Student: The target is a DinB family protein from Planctomycetota: MSSVVSEYLDLLDQQRETIFNEIGPMSDTLLWYRPAPKVWSIGEHLDHTRVINCFTRRLLYFYSPLLWPYARLMRSRPYQTAIDDVYKRPGMPMWVGVFWPPRYKPSRPVSIRFLHDKLRKEHHAFRRFFENRDERILGHTVLADPVIGALNLIQWLRVQGFHDAHHYERVHVRLVNPGYASELSAS

The starting minibinder is: SPKKYKIKLRMSAKPGKKADEKHVLNGIEFAKFVIKVVLRRNGEKGKAKVKVKKKDDKKKNRIIFTATLTFKSKDKEAAERLRKNLEAFAKFYQ

The two are predicted to dock like this:
Amino acid sequence: MSSVVSEYLDLLDQQRETIFNEIGPMSDTLLWYRPAPKVWSIGEHLDHTRVINCFTRRLLYFYSPLLWPYARLMRSRPYQTAIDDVYKRPGMPMWVGVFWPPRYKPSRPVSIRFLHDKLRKEHHAFRRFFENRDERILGHTVLADPVIGALNLIQWLRVQGFHDAHHYERVHVRLVNPGYASELSAS
Amino acid sequence: SPKKYKIKLRMSAKPGKKADEKHVLNGIEFAKFVIKVVLRRNGEKGKAKVKVKKKDDKKKNRIIFTATLTFKSKDKEAAERLRKNLEAFAKFYQ
Repeated sequence: MSSVVSEYLDLLDQQRETIFNEIGPMSDTLLWYRPAPKVWSIGEHLDHTRVINCFTRRLLYFYSPLLWPYARLMRSRPYQTAIDDVYKRPGMPMWVGVFWPPRYKPSRPVSIRFLHDKLRKEHHAFRRFFENRDERILGHTVLADPVIGALNLIQWLRVQGFHDAHHYERVHVRLVNPGYASELSAS
Repeated sequence: SPKKYKIKLRMSAKPGKKADEKHVLNGIEFAKFVIKVVLRRNGEKGKAKVKVKKKDDKKKNRIIFTATLTFKSKDKEAAERLRKNLEAFAKFYQ
């Protein structure tokens, strides 16, 4: 039926569509509105998510081929497919903000439709990359994340899902319990 | 049948600061949007009607905005949660 890789790709798409459907139409003013100077706007959370997906995709595209000969040697051996949600570890949200701040200070803010379309395109590119490759090769292609440590490509995909989910949760709380989000100070 | 609810938010801004007043007005518009989202999650169609009164309080050197958000809902508990959440949100603008 479906592989673990297919399930992780489906989660990426499902999470994205859930949050964008919850937001619905939104004016650019509200999208980029910061409740306080150091609190990210909804637009910043979504754009940061897009930027990190793009960066991760490019990282995996560039470095993975260098490691495929070794992965082929190891392809008959077991490999991990799961990883715990690293963003639930104490201190992890602080480190994410330090390494990947929002890049937002454009002269012109973009629309929610633009953010949705661009993020969808990044996730479709992930799907093309992963679906067309042998899972055993993916499982033995290992790249180090400077914060999390050594991860194979299947784990990288799962971590991307956790990363997106943590930002989507911040957006969700902003929309349904804004008093709570304001008391937390920083995104 | 749905009942009518009113939420009053009291916020303030520094006089003569366009950005500060704009920030308060954007907060009020965000509160209106929050009501729309929460109603939609509960399967209800509708949005809040917003009335804003602006008063210059020279003794406190503040511009006081009182926003009344009026909406209809079949779910009393959801409406009370909205009131509490938005009142907490408005304290950020005190």

All structures and binding changes here come from computational predictions, not measurements.

The first step is H23L. Binder H23, in helix 1, rests against target Y33 and P35 and hydrogen-bonds to the P35 backbone. Does the mutation disrupt association?

Tutor: Yes, predicted association is badly disrupted. Leucine only grazes target Y33, R34 and P35, and its side chain cannot hydrogen-bond, which probably contributes to the loss.

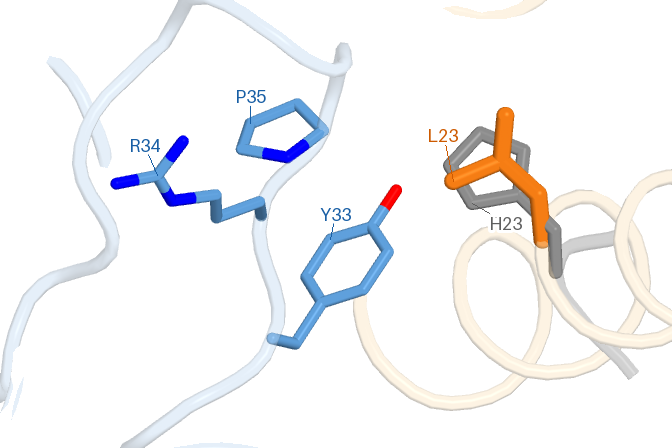
H23L beside target Y33, R34 and P35, with the old side chain gray, the new one orange and target residues blue. Only one of the repeated predictions is pictured each time, with dashes for its possible hydrogen bonds; the description keeps to bonds found in a majority of the models.

Student: Binder V37, in helix 1, touches target L175. Is V37Q a stronger or weaker binder than the starting design?

Tutor: Much weaker, the prediction says. Glutamine hydrogen-bonds to the backbone of target E22 and I23 but leaves L175, and neighboring contacts lapse. The polar bonds apparently cannot replace the hydrophobic fit.

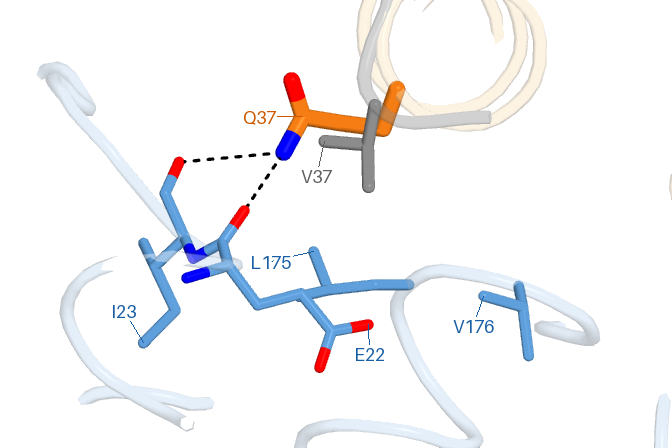
V37Q with target E22, I23, L175 and V176.

Student: Binder R41 forms a salt bridge with target E22. Is R41S likely to gain or lose affinity?

Tutor: Likely to lose a great deal. The binder settles differently, with serine against target F99. The charge pair may help hold helix 1 in place.

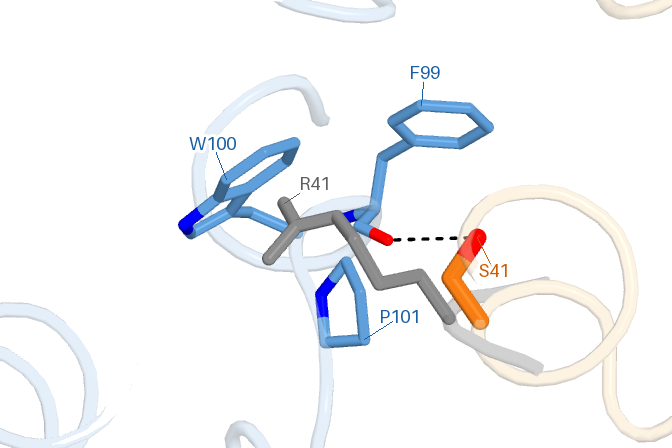
R41S near target F99, W100 and P101, with the old binder laid onto the new pose.

Student: H23Y+F92Q replaces the histidine beside target Y33 and P35, plus a helix 2 phenylalanine touching target S182. Does that make a better binder?

Tutor: No, a far worse one is predicted. Tyrosine still meets target Y33 and hydrogen-bonds to the backbone of R34, P35 and A36, while glutamine bonds to target S182 and the P35 backbone. These contacts don't explain the loss, and neither mutation can be blamed alone.

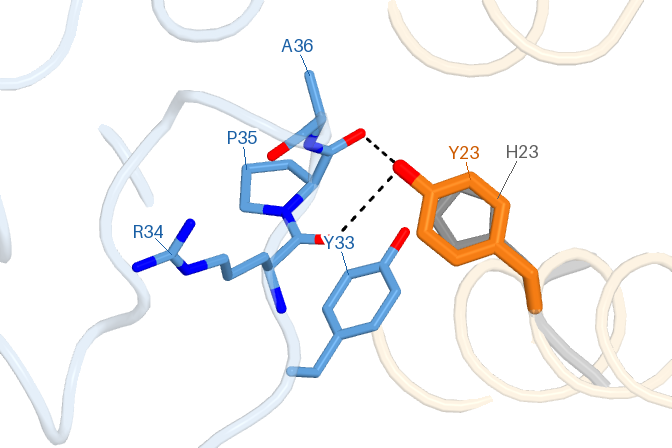
H23Y with target Y33, R34, P35 and A36.

Student: Binder F30, in helix 1, nestles among target L30, Y33, I42 and R174. Does F30H disrupt association?

Tutor: Yes, severely in the prediction, which finds no reliable placement for the binder. Histidine is smaller and more polar, and probably suits this largely hydrophobic patch poorly.

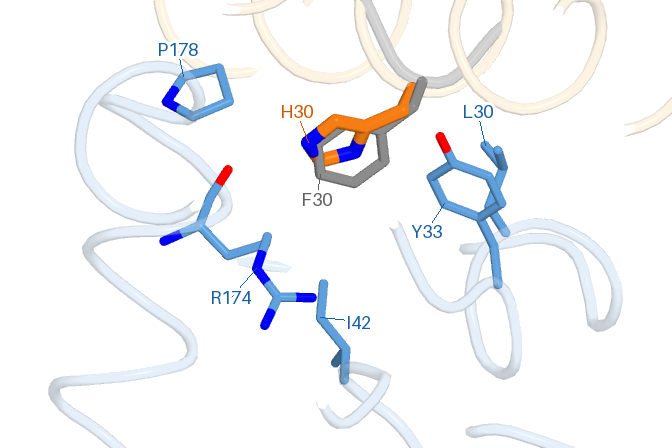
F30H laid onto the earlier pose, with target L30, Y33, I42, R174 and P178.

Student: R41P replaces the arginine paired with target E22. Stronger or weaker?

Tutor: Predicted to be far weaker, with no convincing bound arrangement. As with serine, the salt bridge becomes impossible, and proline may also distort the helix.

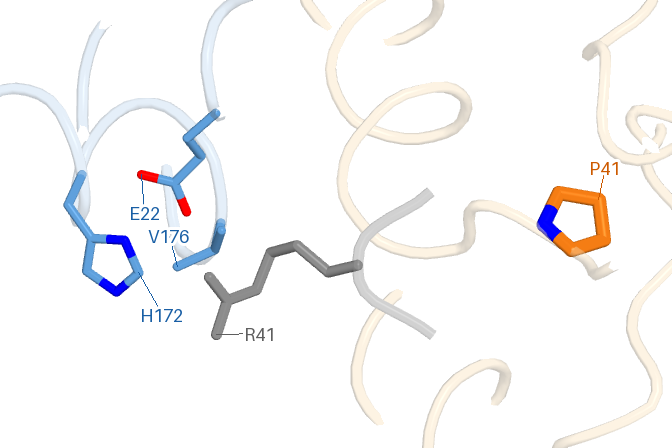
R41P laid onto the earlier pose, with target E22, H172 and V176.

Student: In D75S+A88D, the binder's loop residue D75 has no lasting target contact, and A88 in helix 2 just brushes target G179. Is affinity likely to rise or fall?

Tutor: Likely to rise, so this replaces the start as the working design. S75 still lacks steady contact and D88 still only brushes G179, though binder F30 now meets target P178 and binder R41 lies against target E22. The benefit may be indirect, and can't be assigned to either mutation.

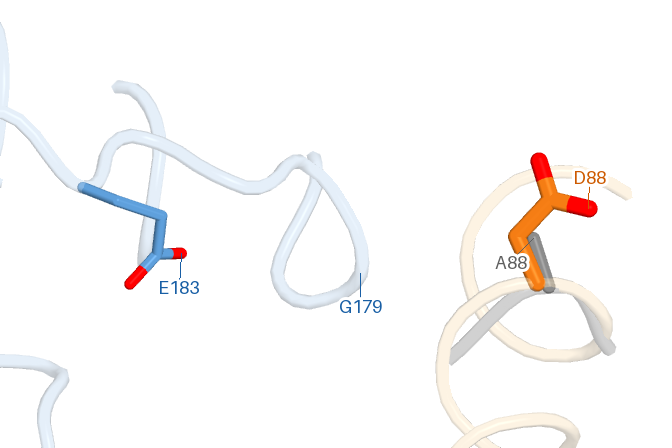
A88D with target G179 and E183.

Student: V37W puts a large ring where valine touches target L175. Does it disrupt association?

Tutor: Yes, modelled association falls below the working design's. Tryptophan contacts target E22, L175 and V176 and bonds to the E22 backbone. However, binder F30 loses target I42 and P178, and binder F33 loses target I23. Despite some new contacts elsewhere, the bulk seems to unsettle its neighbors.

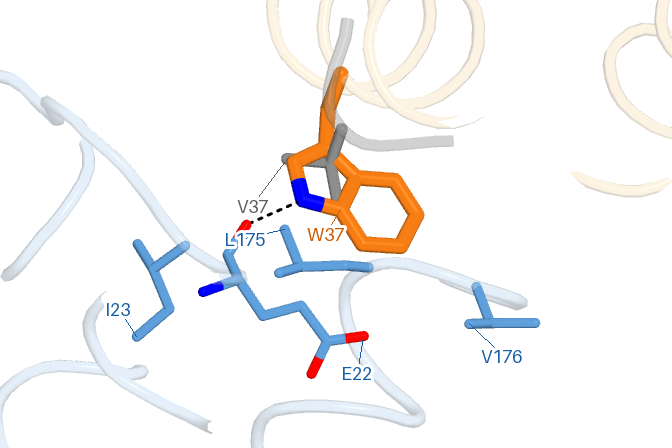
V37W with target E22, I23, L175 and V176.

Student: Binder R41 now touches target H172 as well as pairing with E22, and binder F89 lies on target P178 and G179. Is R41I+F89Y stronger or weaker than the working design?

Tutor: Weaker, by prediction. The binder shifts, putting isoleucine against target W95, V96 and F99, and tyrosine against target V142, L143, A144 and A150. Losing the salt bridge would fit the other R41 results, but F89Y's share is unknown.

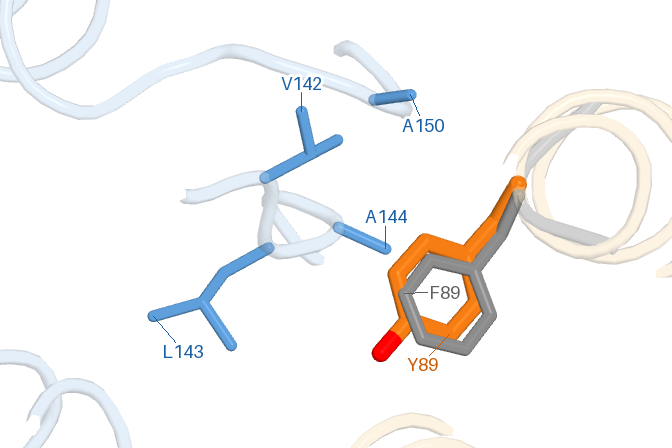
F89Y near target V142, L143, A144 and A150, with the old binder laid onto the new pose.

Student: Binder F33, in helix 1, contacts target I23, P25, M26, L30 and L175. Does F33Y make a better binder?

Tutor: Yes, it is predicted to, and it joins D75S+A88D in the working design. The ring stays against target M26 and L30, and the residue now hydrogen-bonds to the backbone of I23 and M26. A hydroxyl plausibly suits this spot, where a target helix gives way to a loop and leaves backbone groups available.

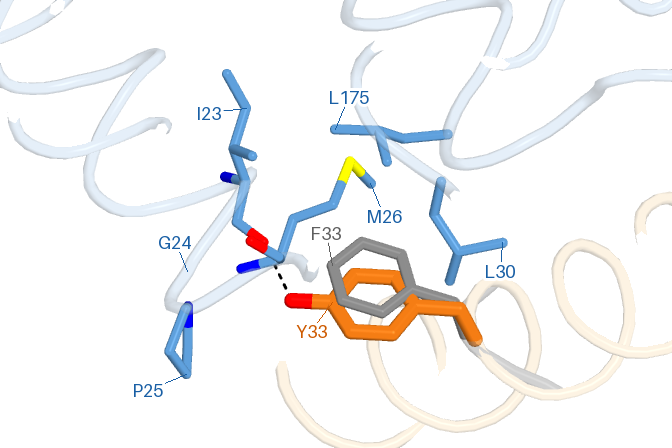
F33Y with target I23, G24, P25, M26, L30 and L175.

Student: Binder L86, in helix 2, hardly reaches target P178. Would L86F gain or lose affinity?

Tutor: It is expected to lose heavily. Phenylalanine sits against P178, and binder F89 and F92 pick up target G179, so the contacts don't account for it. Perhaps the larger ring strains the binder's own packing.

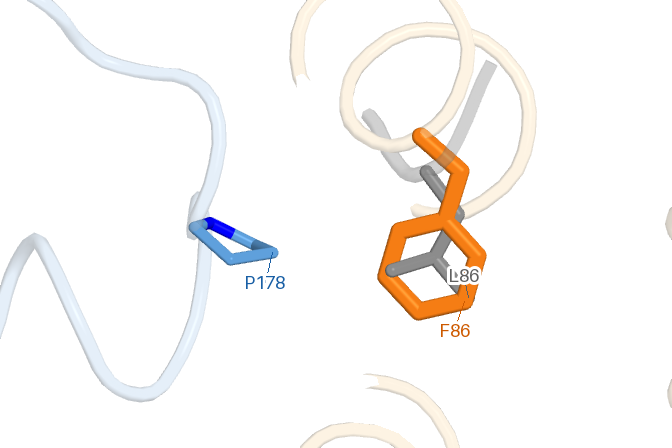
L86F with target P178.

Student: Binder E29 only skims target L30. Does E29G disrupt association?

Tutor: Yes, computed association drops sharply, and no dependable binding position emerges. With so little contact to lose, a likelier cause is that flexible glycine destabilizes helix 1.

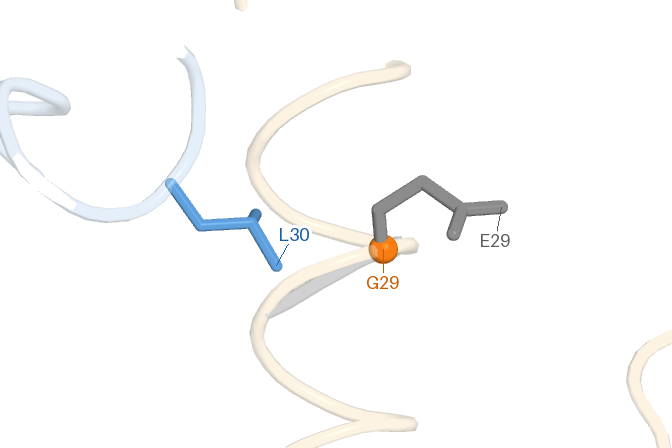
E29G with target L30.

Student: Binder V34, in helix 1, fits against target L175 and P178. Is V34I stronger or weaker?

Tutor: Far weaker in the prediction. Isoleucine keeps both partners, so the contacts offer no explanation. There may simply be too little room for an extra carbon.

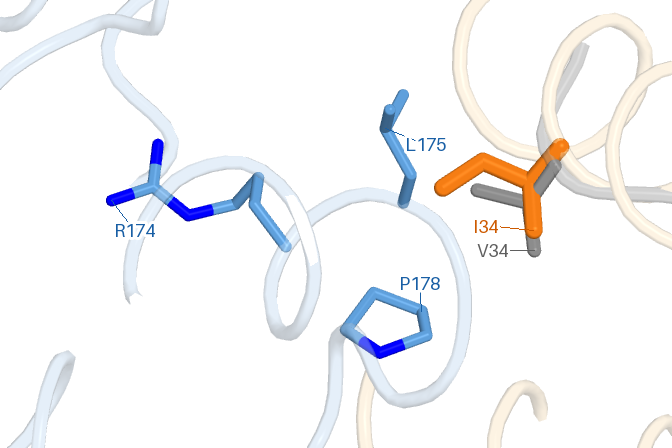
V34I with target R174, L175 and P178.

Student: Binder Y33 bonds to the backbone of target I23 and M26 and touches M26 and L30, while binder D88 now rests on target G179. Does Y33R+D88W improve the binder?

Tutor: No, it is predicted to be much worse, with no trustworthy placement. Arginine may put charge against a hydrophobic surface, or tryptophan may crowd the target's loop, but this step cannot separate the two.

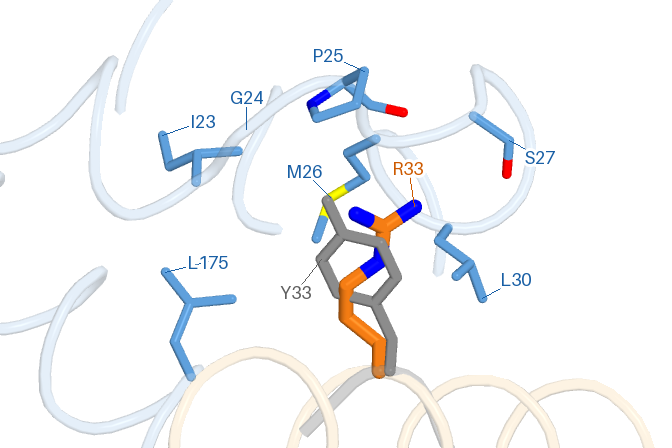
Y33R laid onto the earlier pose, with target residues including I23, M26, L30 and L175.

Student: In the working design, binder F92 has no consistent target contact. Is F92L likely to gain or lose affinity?

Tutor: Likely to gain, and the mutation is kept. Leucine reaches target L184. Binder V34 also adds target V176, binder F89 adds target G179, and binder R40 regains a hydrogen bond to the target's I23 backbone. The smaller side chain may let both helices seat more snugly.

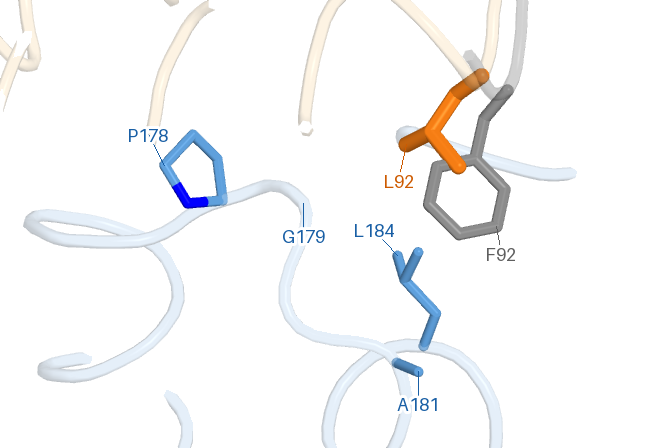
F92L with target P178, G179, A181 and L184.

Student: Which design is best overall?

Tutor: The one carrying F33Y+D75S+A88D+F92L, which has a confidently modelled interface and is predicted to bind far better than the start: SPKKYKIKLRMSAKPGKKADEKHVLNGIEFAKYVIKVVLRRNGEKGKAKVKVKKKDDKKKNRIIFTATLTFKSKSKEAAERLRKNLEDFAKLYQ

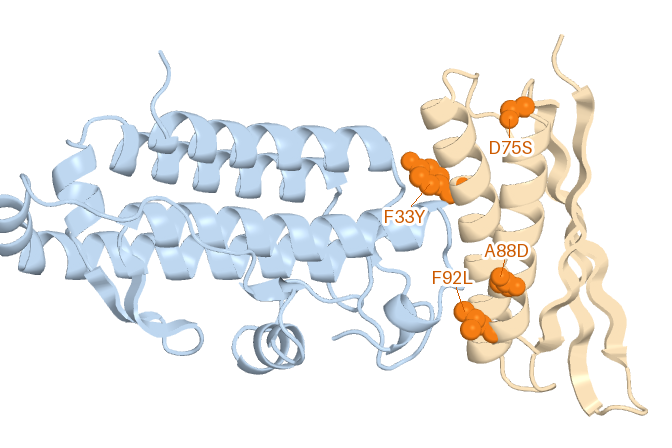
The final complex, with the target pale blue, the binder pale orange and side chains that differ from the start as orange spheres.

Student: So what does this target want from a binder?

Tutor: The predictions favor a closely fitted hydrophobic face on helix 1. That means phenylalanine at binder position 30, among target L30, Y33, I42, R174 and P178, and compact valines at 34, 37 and 38 along target L175, V176 and P178.

Around that face they favor specific polar partners: histidine at binder position 23 for the target's P35 backbone, tyrosine at 33 for its I23 and M26 backbone, and arginine at 41 for its E22.

On helix 2, they prefer leucine to phenylalanine at 86 and 92, facing target P178 and L184. Binder N85, F89 and Y93 also meet the target, though none is varied alone, and S75 and D88 are supported only as a pair.

The predictions argue against removing the salt bridge, putting polar residues at 30 or 37, adding bulk at 34, 37 or 86, and placing glycine at 29. Extra contacts alone are a poor guide, since several variants gain them and still lose predicted affinity.